User: What is the target, and where is its site?

Expert: It is an ancillary SecYEG translocon subunit from Pseudomonadota, and the site is a mostly helical surface. Every structure and binding outcome discussed here is computed rather than measured.

User: The target sequence is: MVTYNHEDQEKVDGFKGWWDKYGTAIVIIMTGMLATAGAIKAWEYYQQKQAQQAGDLYVLLKQVQAGNDSEKINDTAQLLMQGYSSSGYAPRAALIAAQADAHAGNNKRAIQNLQWILDHAKETEMRDLARLRISGILLDEGKYDEALRFLDDGYSEAFSGLYLDRKGDIQVATQRISEARLSYQEAINALDKSNNYYNIVQMKLDGLGNSE

The starting binder, a nanobody, is: EVQLVESGGGLVQPGGSLRLSCAASGRPISTMRMAWYRQAPGKGRELVAGITIGWVIDYADSVKGRFTISRDNAKNTLYLQMNSLRPEDTAVYYCAARVIYRPGGGGGGITFKDYWGQGTLVTVSS

Predicted complex (target, then binder):
């Protein structure tokens, strides 16, 4: 049997007065904190489910990619790009679609898919890669000034070797051989010697010949 | 189940214009790849214009600059505005939709299913 003594009675009475004065505010604050915690948990669950669904669809896109049908590849990639545009998988789906389009000779659609990456991708590296790919398509089409402008928008240090290499390619195509040598040499200086790409750029530099 | 009903075909003089409509039912048009195809007498069916689920529009080279594909999601309707019509544009025009079915949880890969309208005749003749 639990009984109150005098000291316990004083504490209960003091608590009761305090609760009568502040209790409503405390209940509101605690209810708000619980609602906020529940909303955070619900949002985390939603984000995880979205990431899983985007990943599952990306796996299906990779299976469709094996069939080499650029229309089916684009149709599937659009599900990712439209439904999961904030996912990291969406820019990668756009790259797959652009590559399939370029392989099928549809350079216009390839550039449209790469432009989608520039407009929507959160990752700087994905945007850097998209500009590099657009520049390559424009170079292949002989649109040299446009190709160079895509290289001028800035890029991360990790891409410096690739951008300088592309600049060299454009300079060769416009018969600016001395400038191309400098661009390729700078590309080589930015690339890791263990990178297979280093050797490709070295071969291009060697192919320009030297002043005697 | 998707059903497509074309309308707006008819006889028109060279240089004239027509607007084809394709009313879709069964699914929102925004969830489907939509296209217009045509089949001239004695020839195979060819793509005229397509619009993907998203933002990509593609035209046959023979109609670029003259034809415009569009969709109205509120009316669930696909349109083909045909301008500067020529006698070689004479054909039966078909509305087509492609639906992508994803695995529900039973496994299997993506399934592509195509749906076709009955066609509407466009004749361009002096």
């Amino acid at each position: 049997m639990v009984t109150y003594n005098h000291e316990d009675q004083e504490k209960v009475d003091g608590f009761k007065g305090w609760w009568d004065k502040y209790g409503t505010a405390i209940v509101i604050i605690m209810t708000g904190m619980l609602a906020t915690a529940g909303a955070i948990k619900a949002w985390e669950y939603y984000q995880q489910k979205q990431a899983q669904q985007a990943g599952d669809l990306y796996v299906l896109l990779k299976q469709v990619q094996a069939g080499n049908d650029s229309e089916k590849i684009n149709d599937t990639a659009q599900l990712l790009m439209q439904g999961y545009s904030s996912s990291g998988y969406a820019p990668r789906a756009a790259l797959i679609a652009a590559q399939a389009d370029a392989h099928a000779g549809n350079n216009k659609r390839a550039i449209q898919n790469l432009q989608w990456i520039l407009d929507h991708a959160k990752e700087t590296e994905m945007r850097d890669l998209a500009r590099l790919r657009i520049s390559g398509i424009l170079l292949d089409e002989g649109k040299y000034d446009e190709a160079l402008r895509f290289l001028d928008d800035g890029y991360s240090e990790a891409f410096s070797g690739l951008y300088l290499d592309r600049k060299g390619d454009i300079q060769v195509a416009t018969q600016r051989i001395s400038e191309a040598r400098l661009s390729y040499q700078e590309a080589i200086n930015a690339l890791d010697k263990s990178n297979n790409y280093y050797n490709i750029v070295q071969m291009k530099l060697d192919g320009l010949g030297n002043s005697e | 189940e998707v059903q497509l009903v074309e309308s707006g075909g008819g006889l028109v003089q060279p240089g004239g214009s027509l607007r084809l409509s394709c009313a879709a039912s069964g699914r929102p048009i925004s969830t489907m790849r939509m296209a217009w195809y045509r089949q001239a007498p004695g020839k195979g069916r060819e793509l005229v214009a397509g619009i993907t689920i998203g933002w990509v529009i593609d035209y046959a080279d023979s109609v670029k600059g003259r034809f415009t594909i569009s969709r109205d999601n509120a009316k669930n309707t696909l349109y083909l505005q045909m301008n500067s019509l020529r006698p070689e544009d004479t054909a039966v025009y078909y509305c087509a939709a492609r639906v992508i079915y994803r695995p529900g949880g039973g496994g299997g890969g993506i399934t592509f299913k195509d749906y076709w309208g009955q066609g509407t005749l466009v004749t361009v003749s002096s």

How are variants compared?

Expert: Each round makes substitutions in the baseline, the best binder so far. Numbering runs sequentially along each chain, without an antibody scheme.

User: The first round changes threonine 52 to serine in CDR2. The start has no reliable pose, so Thr52's contacts are unknown. Does predicted binding improve?

Expert: Yes, it improves, and this becomes the baseline. Ser52 rests against target Gln78 and hydrogen-bonds to it. The hydroxyl may fit more easily without threonine's methyl group.

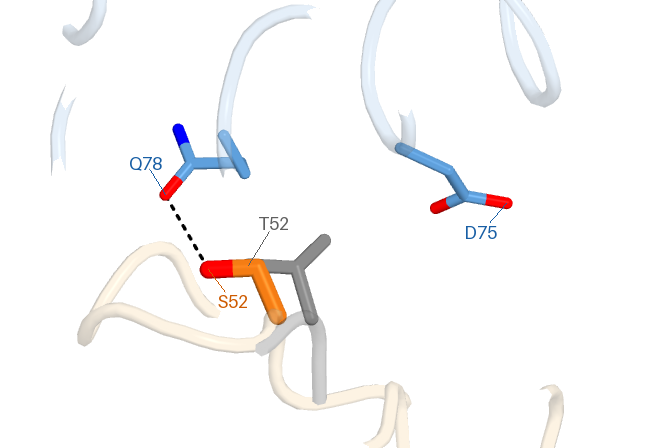
Threonine 52 to serine, with the old side chain gray, the new one orange, and target Asp75 and Gln78 blue. Here and below, any dashes link polar atoms that lie close in one sampled model; the discussion ignores those that don't recur across predictions.

User: Next come valine 56 to isoleucine in CDR2 and arginine 102 to tryptophan in CDR3. Val56 touches target Arg109, and Arg102 target Leu57. Is this a poorer binder?

Expert: No, it is predicted to be far better, and both substitutions carry forward. Ile56 reaches target Arg109 and Gln112, while Trp102 spreads across target Gln53, Leu57, Leu60, Leu79 and Tyr84. Broader packing probably outweighs lost salt bridges to target Glu71 and Arg109, though neither substitution can be credited alone.

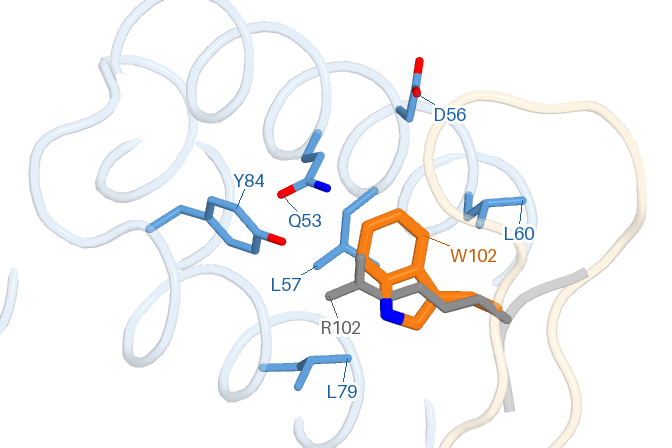
Arginine 102 to tryptophan, with target Gln53, Leu57, Leu60, Leu79 and Tyr84.

User: In CDR3, Ile110 sits against target Leu60, Val64 and Thr76. Does isoleucine 110 to phenylalanine weaken or strengthen binding?

Expert: It greatly weakens predicted binding, leaving no dependable pose. The ring may be the wrong shape for this patch.

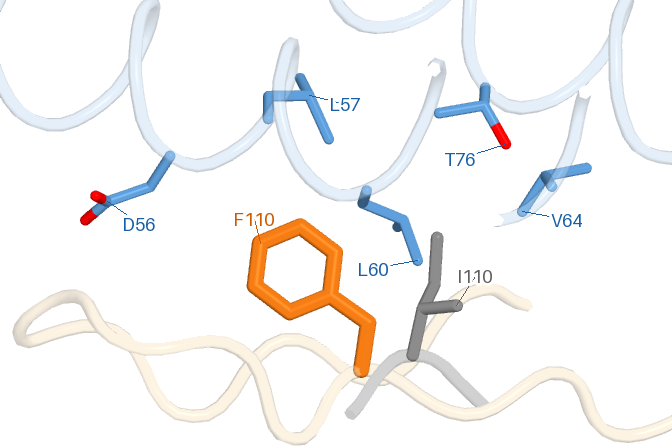
Isoleucine 110 to phenylalanine, with target Leu60, Val64 and Thr76.

User: Phe112, also in CDR3, lies on target Val64 and Lys72. Is phenylalanine 112 to aspartate expected to enhance or reduce affinity?

Expert: It is expected to reduce it sharply, and the binder cannot be confidently placed. A short carboxylate probably cannot replace the ring's nonpolar packing, even near a lysine.

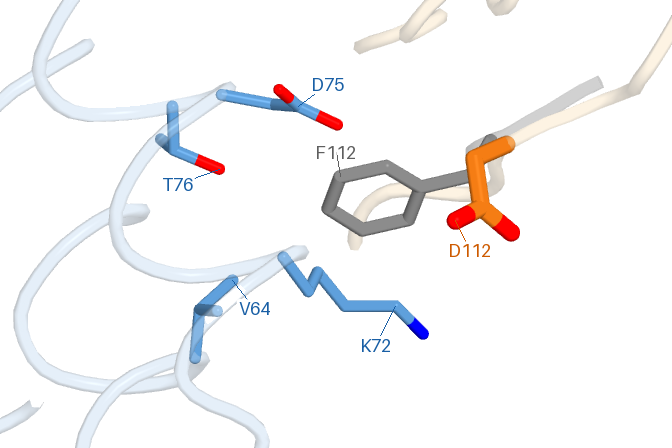
Phenylalanine 112 to aspartate, with target Val64, Lys72 and Asp75.

User: Does isoleucine 110 to methionine, at the contact with target Leu60, Val64 and Thr76, improve binding?

Expert: No, the prediction is a large regression, with no reliable pose. Methionine is also hydrophobic, which suggests that isoleucine's branched shape matters.

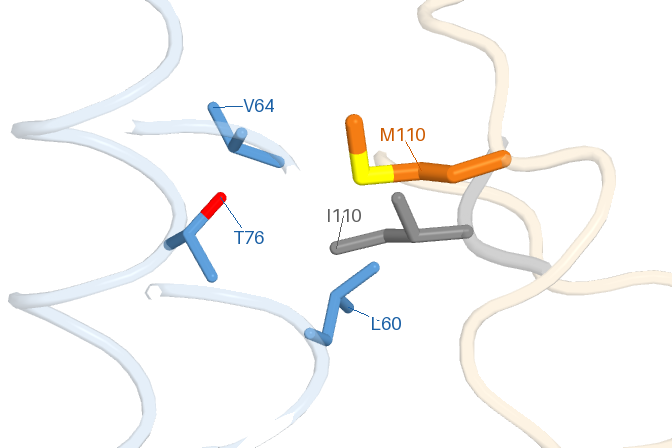
Isoleucine 110 to methionine, with target Leu60, Val64 and Thr76.

User: Take glycine 106 to alanine with isoleucine 110 to glycine. CDR3's Gly106 grazes target Asp56, and Ile110 covers that same patch. Is this a poorer binder?

Expert: Yes, it is predicted to be poorer. Ala106 makes no lasting contact, Gly110 only brushes target Leu60, and binder Trp102 loses target Gln53 and Leu60. Lost CDR3 packing likely outweighs some new CDR2 contacts, though why this pair costs less than phenylalanine or methionine at 110 is unclear.

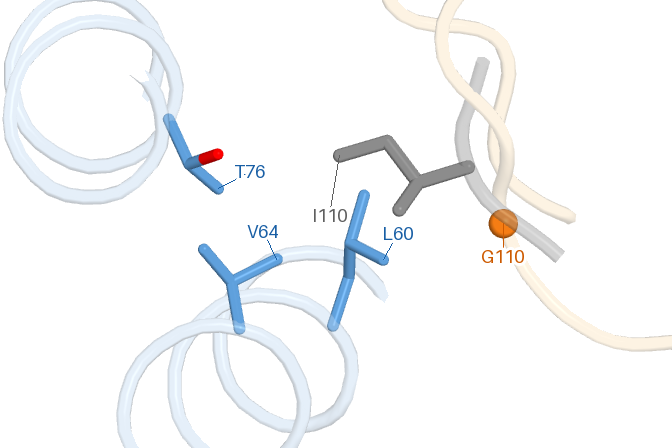
Isoleucine 110 to glycine, with target Leu60, Val64 and Thr76.

User: Binder Ile56 touches target Arg109 and Gln112, and CDR3's Arg98 forms a salt bridge with target Asp75. Does isoleucine 56 to leucine plus arginine 98 to leucine weaken or strengthen binding?

Expert: The pair weakens modelled binding. Leu56 keeps the same partners, while Leu98 touches Asp75 without balancing its charge. The lost salt bridge is a plausible cause, but neither substitution is tested alone.

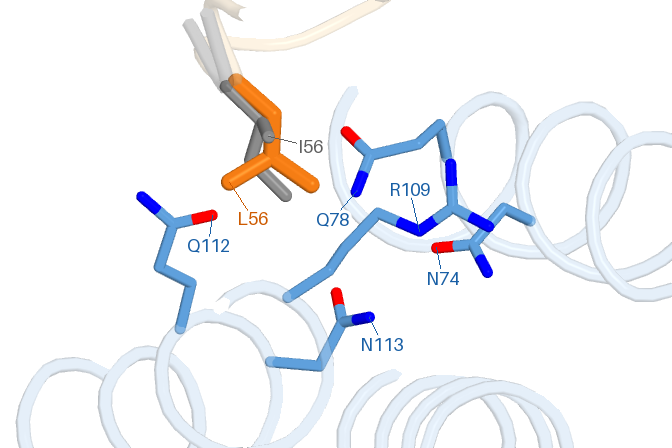
Isoleucine 56 to leucine, with target Gln78, Arg109 and Gln112.

User: Now isoleucine 57 to aspartate joins isoleucine 110 to threonine. CDR2's Ile57 skims target Lys108, and Ile110 meets target Leu60, Val64 and Thr76. Should affinity rise or fall?

Expert: It is expected to fall steeply, and no convincing pose emerges. Threonine may be too small and polar for the patch, although the new aspartate could contribute.

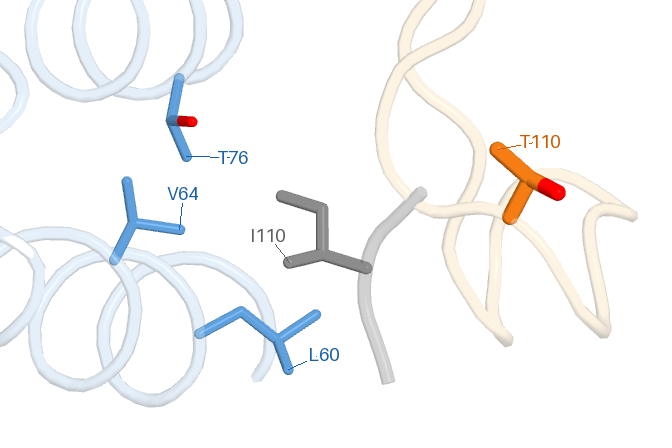
Isoleucine 110 to threonine, laid onto the earlier pose, with target Leu60, Val64 and Thr76.

User: Consider isoleucine 56 to serine with phenylalanine 112 to leucine. Ile56 contacts target Arg109 and Gln112, and Phe112 target Val64 and Lys72. Is that an improvement?

Expert: No, computed binding regresses severely, with no trustworthy pose. Both side chains shrink, possibly thinning the packing in two places at once.

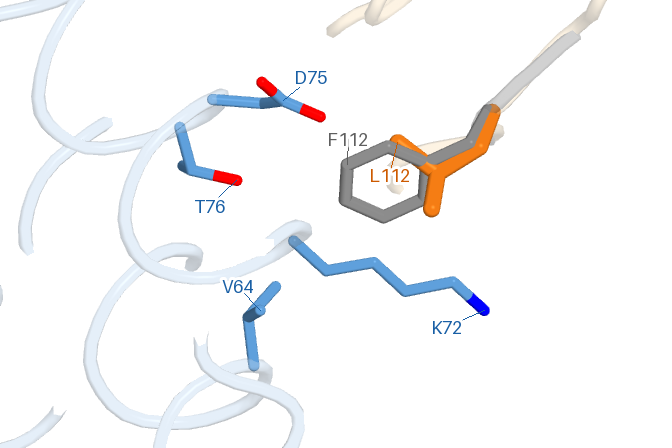
Phenylalanine 112 to leucine, laid onto the earlier pose, with target Val64 and Lys72.

User: CDR3's Ile100 rests on target Asp75 and Leu79. Does isoleucine 100 to asparagine make a poorer binder?

Expert: Yes, a far poorer one in the prediction, and its placement is uncertain. A polar amide is probably a poor partner for the target's leucine.

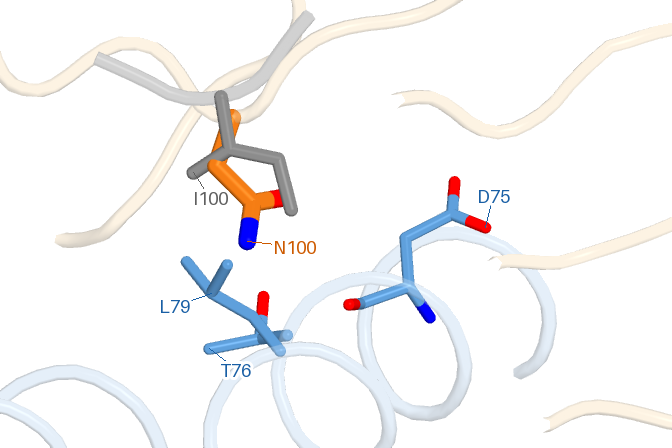
Isoleucine 100 to asparagine, laid onto the earlier pose, with target Asp75, Thr76 and Leu79.

User: Binder Ser52 lies against target Gln78. Does serine 52 to arginine weaken or strengthen binding?

Expert: It weakens predicted binding. Arg52 gains salt bridges to target Glu71 and Asp75 but approaches the target's positive Arg109. Binder Arg33 also gains a bridge to Glu71, while losing its packing against Asp75. Repulsion and crowding may outweigh the new charge pairs.

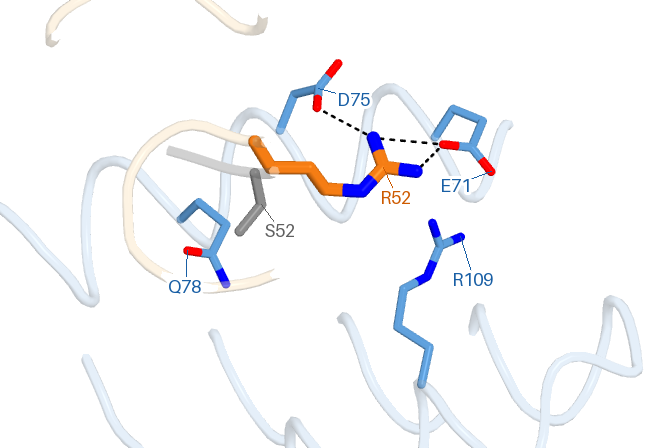
Serine 52 to arginine, with target Glu71, Asp75, Gln78 and Arg109.

User: In CDR1, Arg33 presses against target Asp75 and forms a salt bridge with it. Is arginine 33 to glutamine likely to enhance or reduce affinity?

Expert: A large reduction is expected, with no dependable pose. Neutral glutamine cannot form the salt bridge, which suggests this acidic spot needs a positive partner.

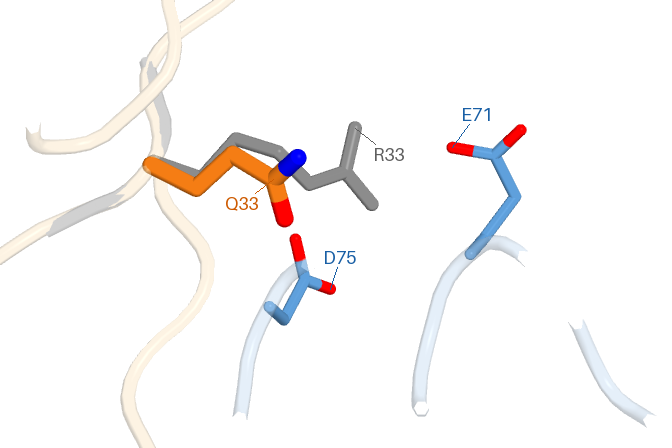
Arginine 33 to glutamine, laid onto the earlier pose, with target Glu71 and Asp75.

User: Binder Trp102 spans target Gln53, Leu57, Leu60, Leu79 and Tyr84. Does tryptophan 102 to lysine improve binding?

Expert: No, it is a major predicted regression. Lys102 keeps only Leu60 of those partners. A thin, charged chain presumably cannot cover this largely hydrophobic surface as the indole ring does.

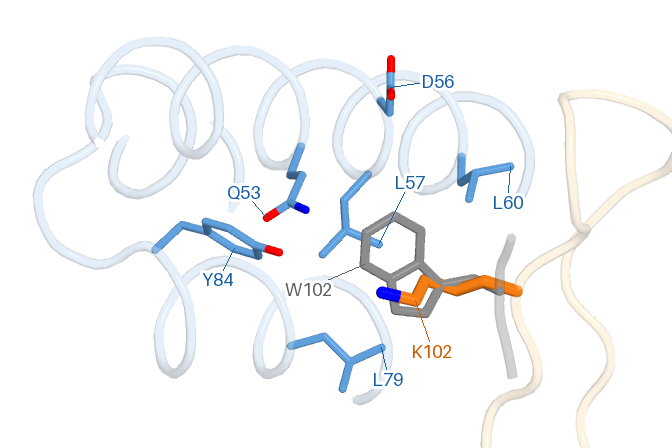
Tryptophan 102 to lysine, with target Gln53, Leu57, Leu60, Leu79 and Tyr84.

User: What about isoleucine 110 to valine with phenylalanine 112 to tryptophan? Together the old residues cover target Leu60, Val64, Lys72 and Thr76. Is the variant poorer?

Expert: Yes, far poorer as modelled, and the pose shifts. Val110 only grazes target Asp56 and Leu60. Trp112 lies on target Asp75, Thr76 and Leu79, hydrogen-bonding to Thr76, while binder Ser52, Ile56 and Ile100 lose contacts. Shrinking one side chain while enlarging the other may upset the fit.

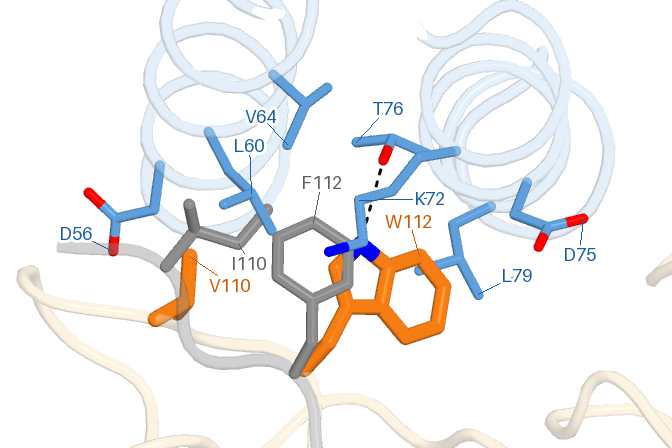
Isoleucine 110 to valine and phenylalanine 112 to tryptophan, the old binder laid onto the new pose, with target Leu60, Val64, Asp75, Thr76 and Leu79.

User: This round pairs serine 52 to tyrosine with isoleucine 100 to leucine. Ser52 touches target Gln78, and Ile100 target Asp75 and Leu79. Does binding weaken or strengthen?

Expert: It is predicted to weaken greatly, with no reliable placement. Tyrosine may crowd a spot that suits serine, and leucine's different branching could also matter.

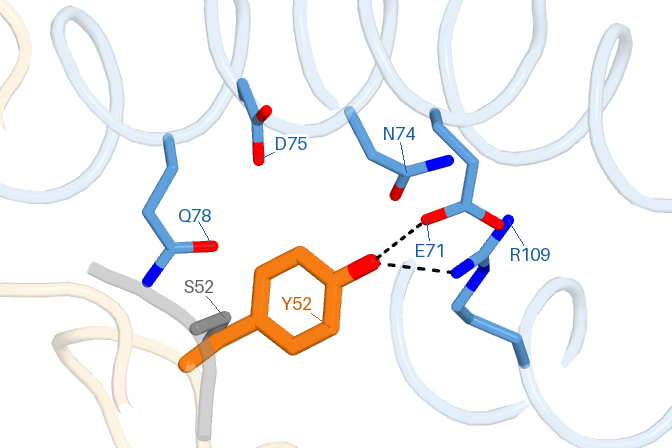
Serine 52 to tyrosine, with target Glu71, Asp75, Gln78 and Arg109.

User: CDR2's Trp55 has no consistent target contact. Is tryptophan 55 to glycine expected to enhance or reduce affinity?

Expert: It is expected to enhance it, and this becomes the baseline. Gly55 has no consistent contact either, but binder Asp58 gains a hydrogen bond to target Asn106. Binder Arg33 gains a salt bridge to target Glu71, though it also nears the target's like-charged Arg109. The benefit seems indirect, perhaps because glycine lets the loop settle.

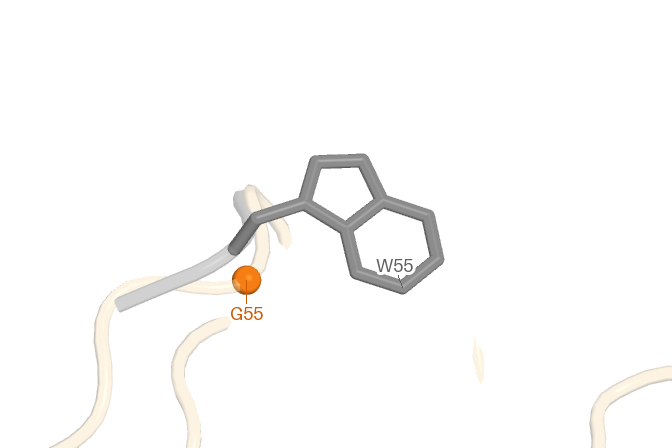
Tryptophan 55 to glycine, with no target residue close enough to draw.

User: CDR2's Ile53 leans on target Leu79 and Gln82. Does isoleucine 53 to tyrosine improve binding?

Expert: No, predicted binding is far worse. Tyr53 touches target Asp75 and Leu79 and makes a backbone hydrogen bond with Gln82, but binder Ser52 and Asp58 lose their hydrogen bonds to target Gln78 and Asn106. The larger ring may displace the loop.

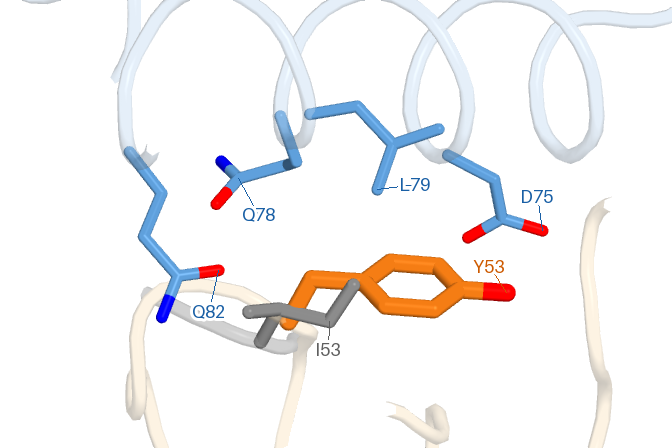
Isoleucine 53 to tyrosine, with target Asp75, Gln78, Leu79 and Gln82.

User: Which design ranks best overall?

Expert: The one carrying threonine 52 to serine, tryptophan 55 to glycine, valine 56 to isoleucine and arginine 102 to tryptophan. It is predicted to bind far better than the start, with moderate confidence in its interface.

Its sequence is: EVQLVESGGGLVQPGGSLRLSCAASGRPISTMRMAWYRQAPGKGRELVAGISIGGIIDYADSVKGRFTISRDNAKNTLYLQMNSLRPEDTAVYYCAARVIYWPGGGGGGITFKDYWGQGTLVTVSS

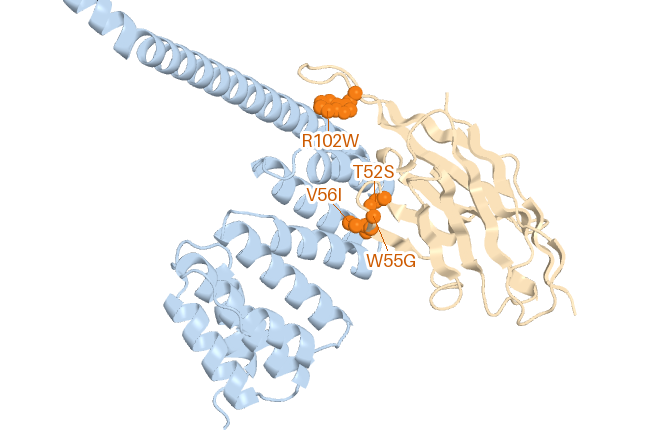
The final complex, with the target pale blue, the binder pale orange, and side chains that differ from the start as orange spheres.

User: What does this target want from a binder?

Expert: The predictions favor closely fitted hydrophobic side chains in CDR3: Trp102 across target Leu57, Leu60 and Tyr84, Ile100 on target Leu79, Ile110 among target Leu60, Val64 and Thr76, and Phe112 on target Val64 and Lys72. They also favor positive partners for target Asp75, namely binder Arg33 and, less certainly, Arg98. In CDR2 they favor a small Ser52 beside target Gln78, a flexible Gly55 and isoleucines at 53 and 56, with Asp58 pairing with target Asn106 and Arg109.

They disfavor extra bulk at binder positions 52 and 53, polar or charged replacements at 100, 102 and 112, removing the charge at 33, and replacing Ile110, even with another hydrophobic residue.